# Substitutions in a nanobody directed at an archaeal ArnR1-like protein

Target, an ArnR1-like winged helix-turn-helix domain-containing protein from Archaea (possibly a single domain of it): MDLEKAIMKRFLRKLINLNIWGGRHTELKNLQKALPSHLRGTKDAKKAVKSLINKGFLNIKPSTGEKHVSLNSHKKQEIYNFLEGK

Starting nanobody (VHH): EVQLVESGGGLVQPGGSLTLSCAASGFTLSTYLMAWYRQAPGKKRELVAAIWTDGITEYMDSVKGRFTISRDNAKNSVYLQMNSLRAEDTAVYYCARVGEGPDSSFSWGQGTLVTVSS

This is the structural model for those sequences.
């Protein structure tokens, strides 16, 4: 496990707690608030977001001027398996 | 000045236990993500366990259920309880203050050697 994976789990837990799935979404910058302030916007935090997108766990919804994110509801079991280390 | 001083390493038989300690100075430990990393000879340094500012912990898969990270804010210290030790746990263990990227804001101790051998 590395720092990127620890941050990925933190982001997934935040979105699950806020119930942000599928058609419900939040601003990408709000996701960064899951981290202590000294980790927000860092290379490791940005890589964690990119990895979640690449794994298909996080959907990006383009909008005018800002990006929105939601958990991919078609990957729900895989997301929970990732959090549990399966 | 930021300092992290690890202690508690040593030689132990497989199945044994050790408690590592990390005394922090020059900063308030409770405001940072704190972690234990380890590095075996010829391998890259890897994250073993982390403790977030709200007390949530993370572990590498191979140490889950055997290792416990904790902190004592009054002593400005982080600990790693290591149980059921295996030969593959042999490494130098480093306490880290996690920050922006590994090359810009991490603070590391000098490390403490753990050797698991019969």

The site combined a nonpolar surface, including target L3, I7, L35, P36 and L39, with a basic helical stretch bearing K9, R10 and R13. In the starting design, binder W52 in CDR2 lay across the nonpolar surface, while D54 and E58 paired with the basic residues. CDR1 met target H38 and L39, CDR3 reached L3, H38 and T42, and the framework rested against the N-terminus.

All structures and outcomes described here were computed, with no experimental measurement behind them. Residues are numbered sequentially along each chain, without an antibody numbering scheme. All substitutions were in the binder, and each design was made from the running best, initially the starting nanobody.

## 1. Y32W and D54T

For the binder carrying Y32W and D54T, predicted association with the target was strongly disfavored relative to the running best. Y32 in CDR1 had leaned on target H38, and D54 had formed a salt bridge with target R10. The variant could not be placed reliably, and either the larger ring or the lost charge may have been responsible.

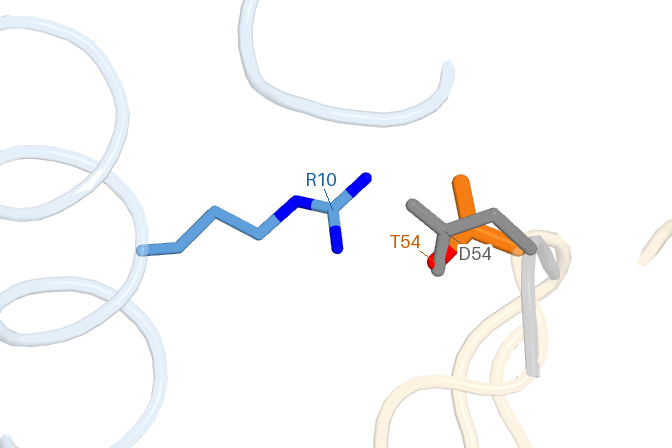
D54T overlaid on the earlier pose, with the old side chain in gray, the new one in orange and target R10 in blue. Throughout, dashed lines are the polar contacts of just the one model drawn; some don't hold up in repeat predictions, and the text doesn't count them.

## 2. S104T

For the S104T variant, predicted affinity rose relative to the running best. Serine at this CDR3 position had made no lasting contact, whereas threonine hydrogen-bonded to target D44. Nearby, P102 gained a backbone-to-backbone hydrogen bond and D103 a salt bridge, both with target K43, while E100 left target T42. Threonine retains the hydroxyl and adds a methyl branch, which may have steadied the loop. This design became the running best.

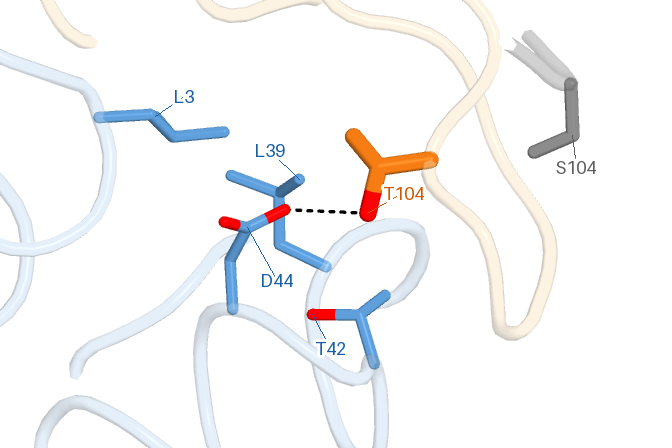
S104T, with the old binder overlaid on the new pose beside target L3, L39, T42 and D44.

## 3. W52Q and G99V

With W52Q and G99V on the binder, computed affinity decreased sharply, and no dependable binding geometry emerged. W52 had spanned target A6, I7, R10, L35, P36 and L39, a surface that the smaller, polar glutamine would probably cover poorly. G99 in CDR3 had only grazed target H38 and L39, but valine there may also have constrained the loop.

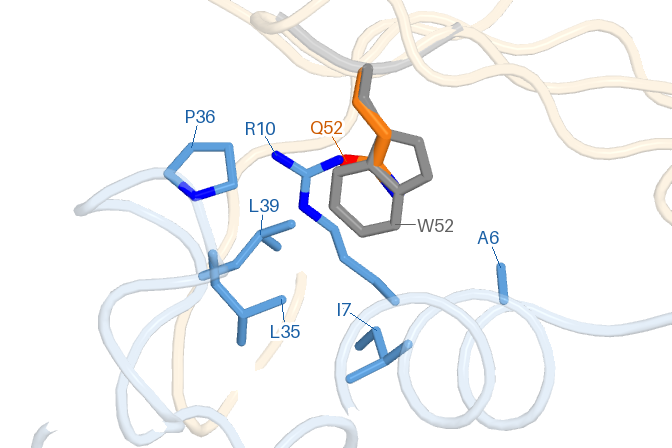
W52Q on the earlier pose, among target A6, I7, R10, L35, P36 and L39.

## 4. L29F and D103T

For the binder carrying L29F and D103T, modelled association was favored over the running best. Position 29 in CDR1 made no persistent target contact with either side chain. In CDR3, the D103 salt bridge to target K43 gave way to a marginal contact between T103 and target D44. These contacts did not explain the gain, and neither substitution was tested alone. Both were carried forward.

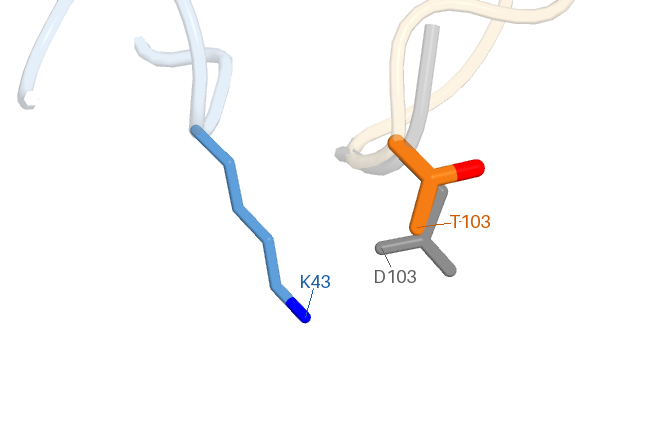
D103T beside target K43.

## 5. L33H and Y59N

For the L33H and Y59N variant, expected affinity fell far below that of the running best. L33 in CDR1 had rested against target L39, while Y59 in CDR2 had merely brushed target M1. The new complex was too uncertain to interpret. A polar histidine plausibly made a poor partner for leucine, although Y59N may have contributed.

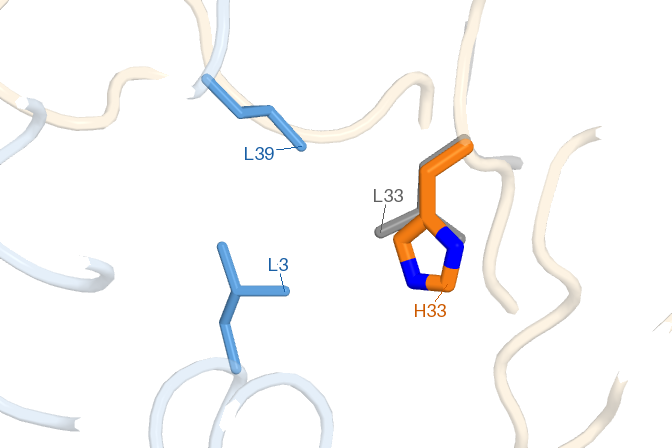
L33H with target L3 and L39.

## 6. G99T and T104L

With G99T and T104L, predicted affinity decreased greatly. In the running best, T104 lay against target L3 as well as hydrogen-bonding to D44; leucine touched both but could not form the bond. T99 lacked glycine's faint contacts with target H38 and L39, and V98 lost its backbone hydrogen bond to target H38. New contacts from W52, E58 and E100 to target A6, K9 and H38, respectively, apparently did not compensate.

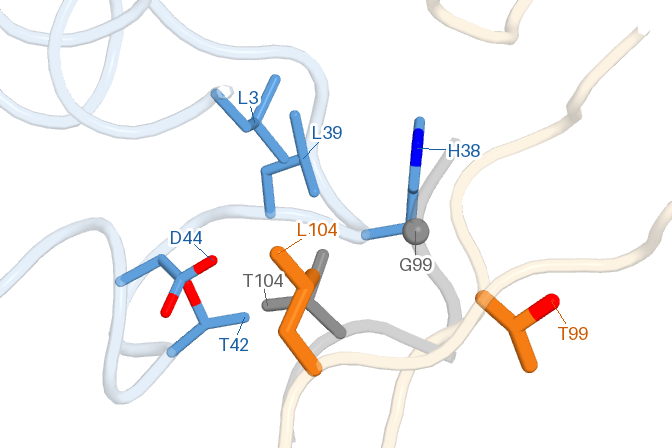
T104L and G99T with target L3, H38, L39, T42 and D44.

## 7. T104W

For the binder carrying T104W alone, computed association was heavily disfavored, and its position on the target was unresolved. Threonine had engaged both target L3 and D44. Tryptophan lacks its hydroxyl and was probably too bulky for the same arrangement.

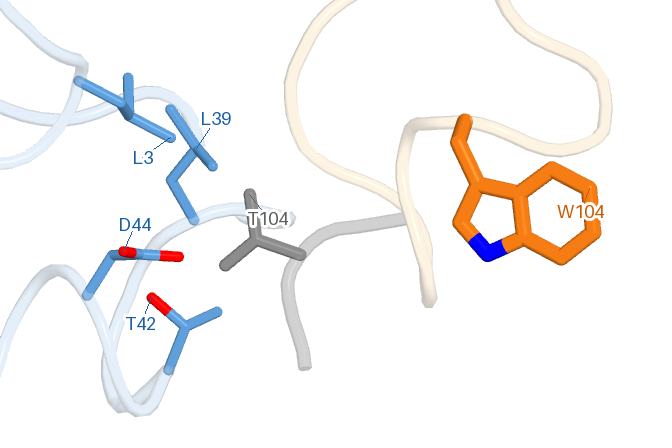
T104W on the earlier pose, near target L3, L39, T42 and D44.

## 8. L33G and E58S

For the L33G and E58S variant, modelled affinity fell steeply, with no reliable complex. Glycine removed the side chain that had met target L39. Serine had neither the reach nor the charge with which E58 had lain along target K9 and paired with R13. Either loss could account for the result.

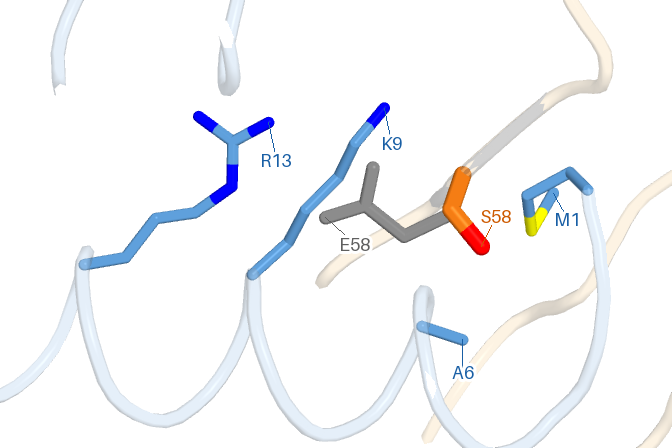
E58S on the earlier pose, with target M1, A6, K9 and R13.

## 9. T104Y

With T104Y on the binder, expected affinity decreased markedly. Tyrosine made no sustained contact where threonine had met target L3 and D44, and the backbone bond from P102 to target K43 also disappeared. Although W52 gained contact with target A6 and E58 a salt bridge to target K9, the result again suggested that position 104 accommodated large rings poorly.

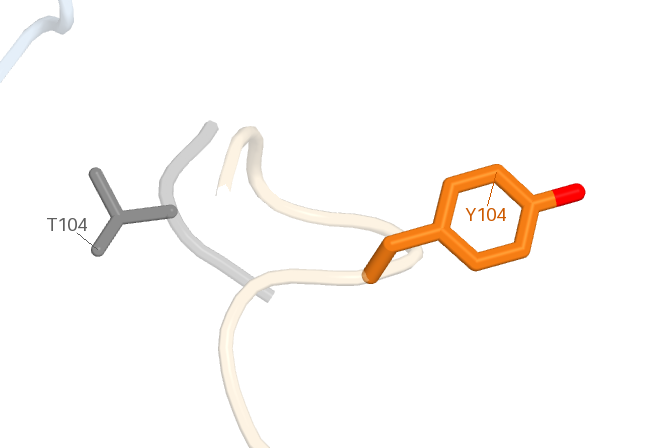
T104Y, with the old binder overlaid on the new pose and no target residue near enough to draw.

## 10. Y32S and P102T

For the binder carrying Y32S and P102T, predicted association was strongly disfavored, and no trustworthy placement was found. Serine removed the ring that had contacted target H38. P102 had bonded to target K43 through its backbone, which threonine could in principle also do, but losing proline may have loosened CDR3. The two effects could not be separated.

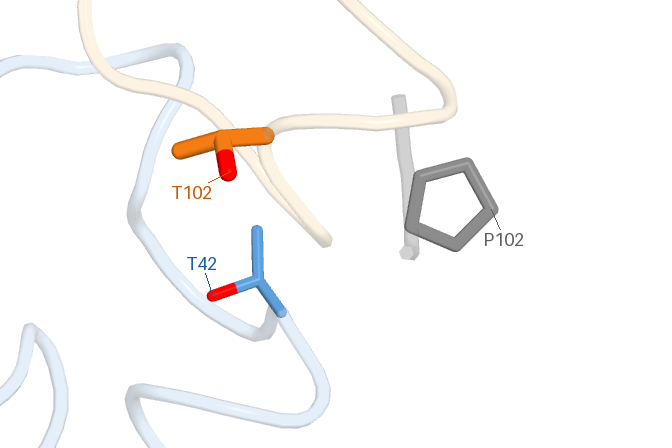
P102T on the earlier pose, beside target T42.

## 11. D54K and Y59L

For the D54K and Y59L variant, computed affinity fell by a wide margin, and the binding geometry was uncertain. Lysine reversed the charge that had paired with target R10, probably replacing attraction with repulsion. Y59 had made only glancing contact with target M1, though an effect of leucine there could not be excluded.

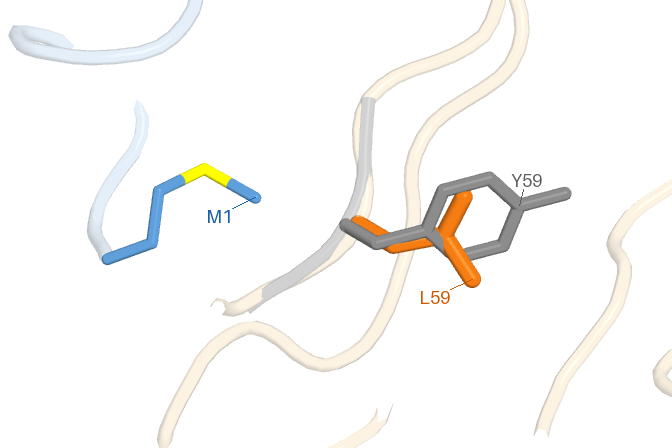
Y59L on the earlier pose, beside target M1.

## 12. W52Q and T104H

With W52Q and T104H, modelled affinity decreased severely, leaving no credible complex to inspect. The design gave up both the tryptophan covering target I7, R10, L35, P36 and L39 and the threonine engaging target L3 and D44. Losing nonpolar coverage and a compact hydrogen-bond donor may each have been costly.

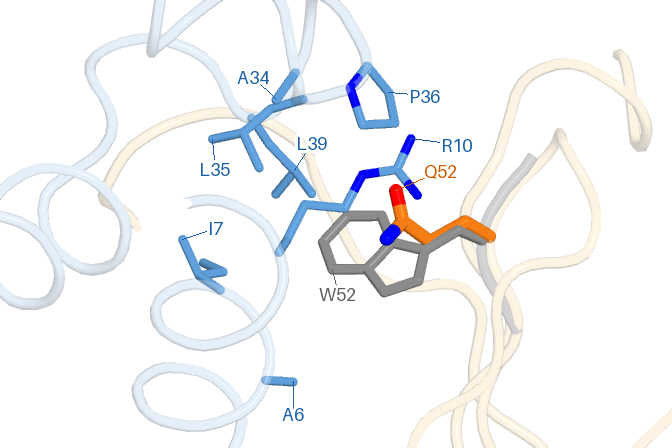
W52Q on the earlier pose, among target A6, I7, R10, A34, L35, P36 and L39.

## 13. I56G and P102Y

For the binder carrying I56G and P102Y, predicted association was favored over the running best. Y102 preserved the backbone hydrogen bond to target K43 and added packing against T42 and K43. Position 56 in CDR2 only skimmed target R10 before and after. Elsewhere, framework L47 gained a backbone hydrogen bond with target M1, and W52 lost contact with target L39. The tyrosine's broader surface offered a plausible explanation, but it was not tested apart from I56G. Both substitutions were carried forward.

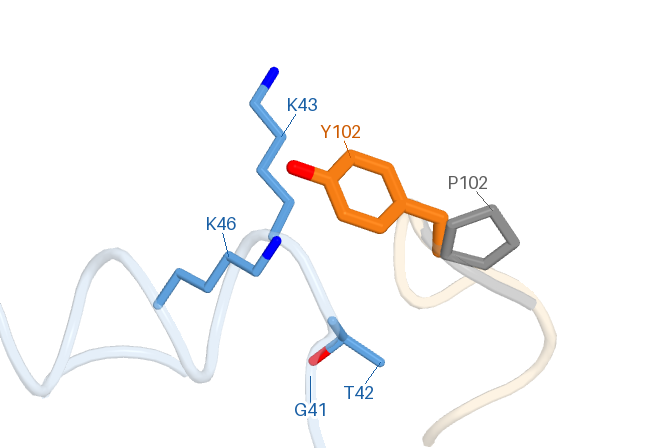
P102Y with target G41, T42, K43 and K46.

## 14. W52F and T104S

For the W52F and T104S variant, expected affinity fell far below that of the new running best. The smaller phenylalanine retained target R10 and P36 but no longer reached I7 or L35. Serine lost the contacts with target L3 and D44, and Y102 disengaged from target T42 and K43. Together with design 2, this suggested that a hydroxyl alone was insufficient at position 104.

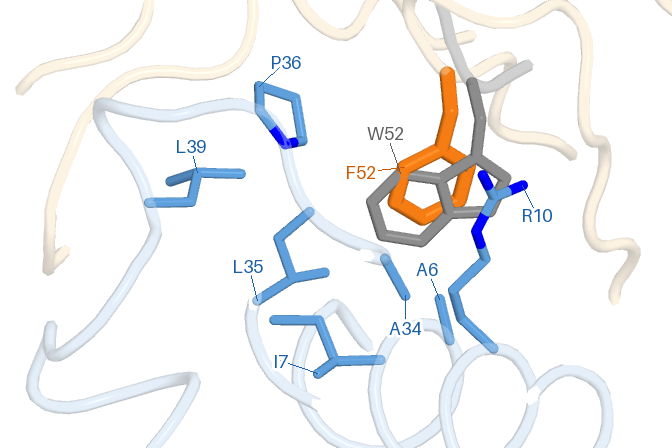
W52F among target A6, I7, R10, A34, L35, P36 and L39.

## 15. D54Q and V98Q

With D54Q and V98Q, computed affinity decreased sharply, and the binder had no well-defined placement. Neutral glutamine could not reproduce the D54 salt bridge to target R10. V98 in CDR3 had sat against target L3 and made a backbone hydrogen bond to H38, an arrangement that a longer, polar side chain may have disturbed.

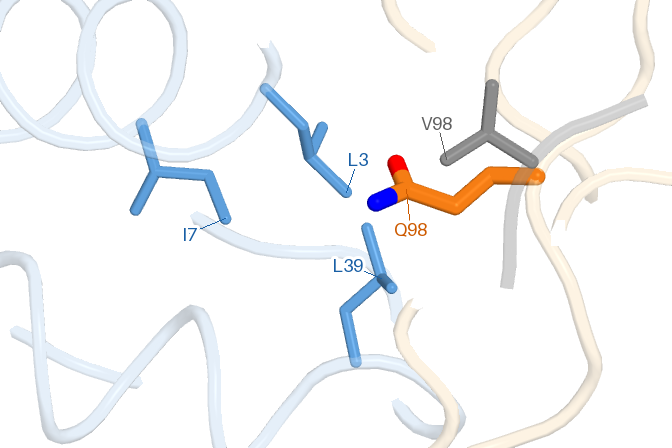
V98Q on the earlier pose, with target L3, I7 and L39.

## 16. E58D

For the binder carrying E58D, modelled association was disfavored relative to the running best. Aspartate kept the contact with target M1 and the salt bridge to R13 but no longer lay against K9, while W52 gained contact with target A6. Since the charge was unchanged, glutamate's extra methylene probably supplied useful reach.

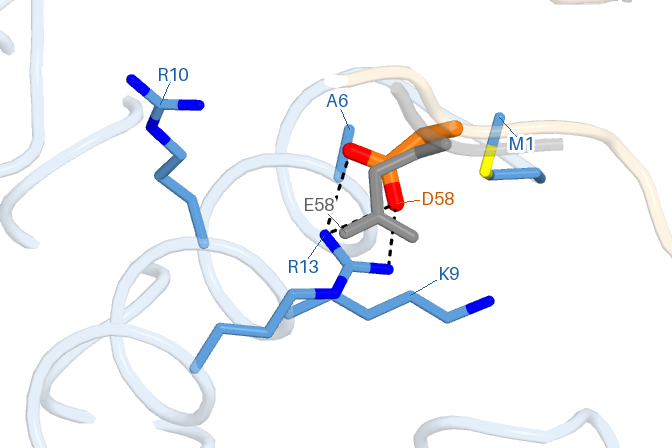
E58D with target M1, A6, K9, R10 and R13.

## The resulting design and the target's preferences

Design 13 was the best overall. It carried L29F, I56G, P102Y, D103T and S104T, and its predicted binding was far better than that of the starting nanobody.

Its sequence was: EVQLVESGGGLVQPGGSLTLSCAASGFTFSTYLMAWYRQAPGKKRELVAAIWTDGGTEYMDSVKGRFTISRDNAKNSVYLQMNSLRAEDTAVYYCARVGEGYTTSFSWGQGTLVTVSS

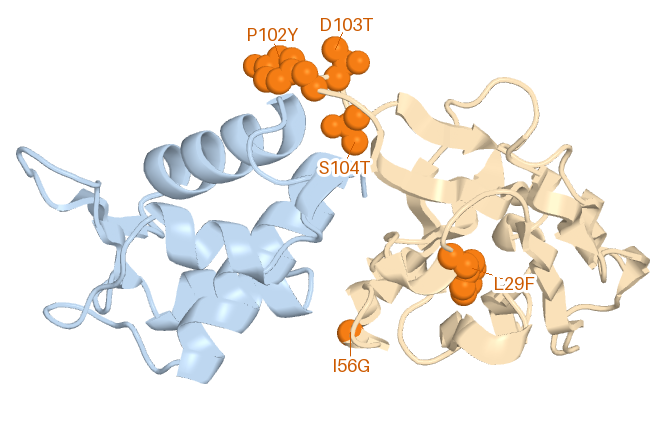
The final complex, with the target in pale blue, the binder in pale orange and side chains differing from the start as orange spheres.

The predictions favored a large aromatic side chain at binder position 52, covering target I7, R10, L35 and P36. Around it, the best design retained nonpolar L33 against target L39, V98 and F106 against target L3, and L47 at the target's N-terminus, with the Y32 ring on target H38. Acidic residues at binder positions 54 and 58 suited target R10 and R13, with glutamate preferred to aspartate at 58. Apart from that comparison, these preferences were inferred from contacts and paired substitutions, and L47 and F106 were never varied.

The clearest preference was for threonine at binder position 104, a small, branched side chain able to meet target L3 while hydrogen-bonding to D44. Tyrosine at 102, introduced alongside I56G, added coverage of target T42 and K43 while keeping the backbone bond. The predictions therefore favored preserving this CDR3 arrangement and avoiding bulky residues at 104, smaller residues at 52, polar replacements at 33 or 98, and loss of negative charge opposite the target's arginines.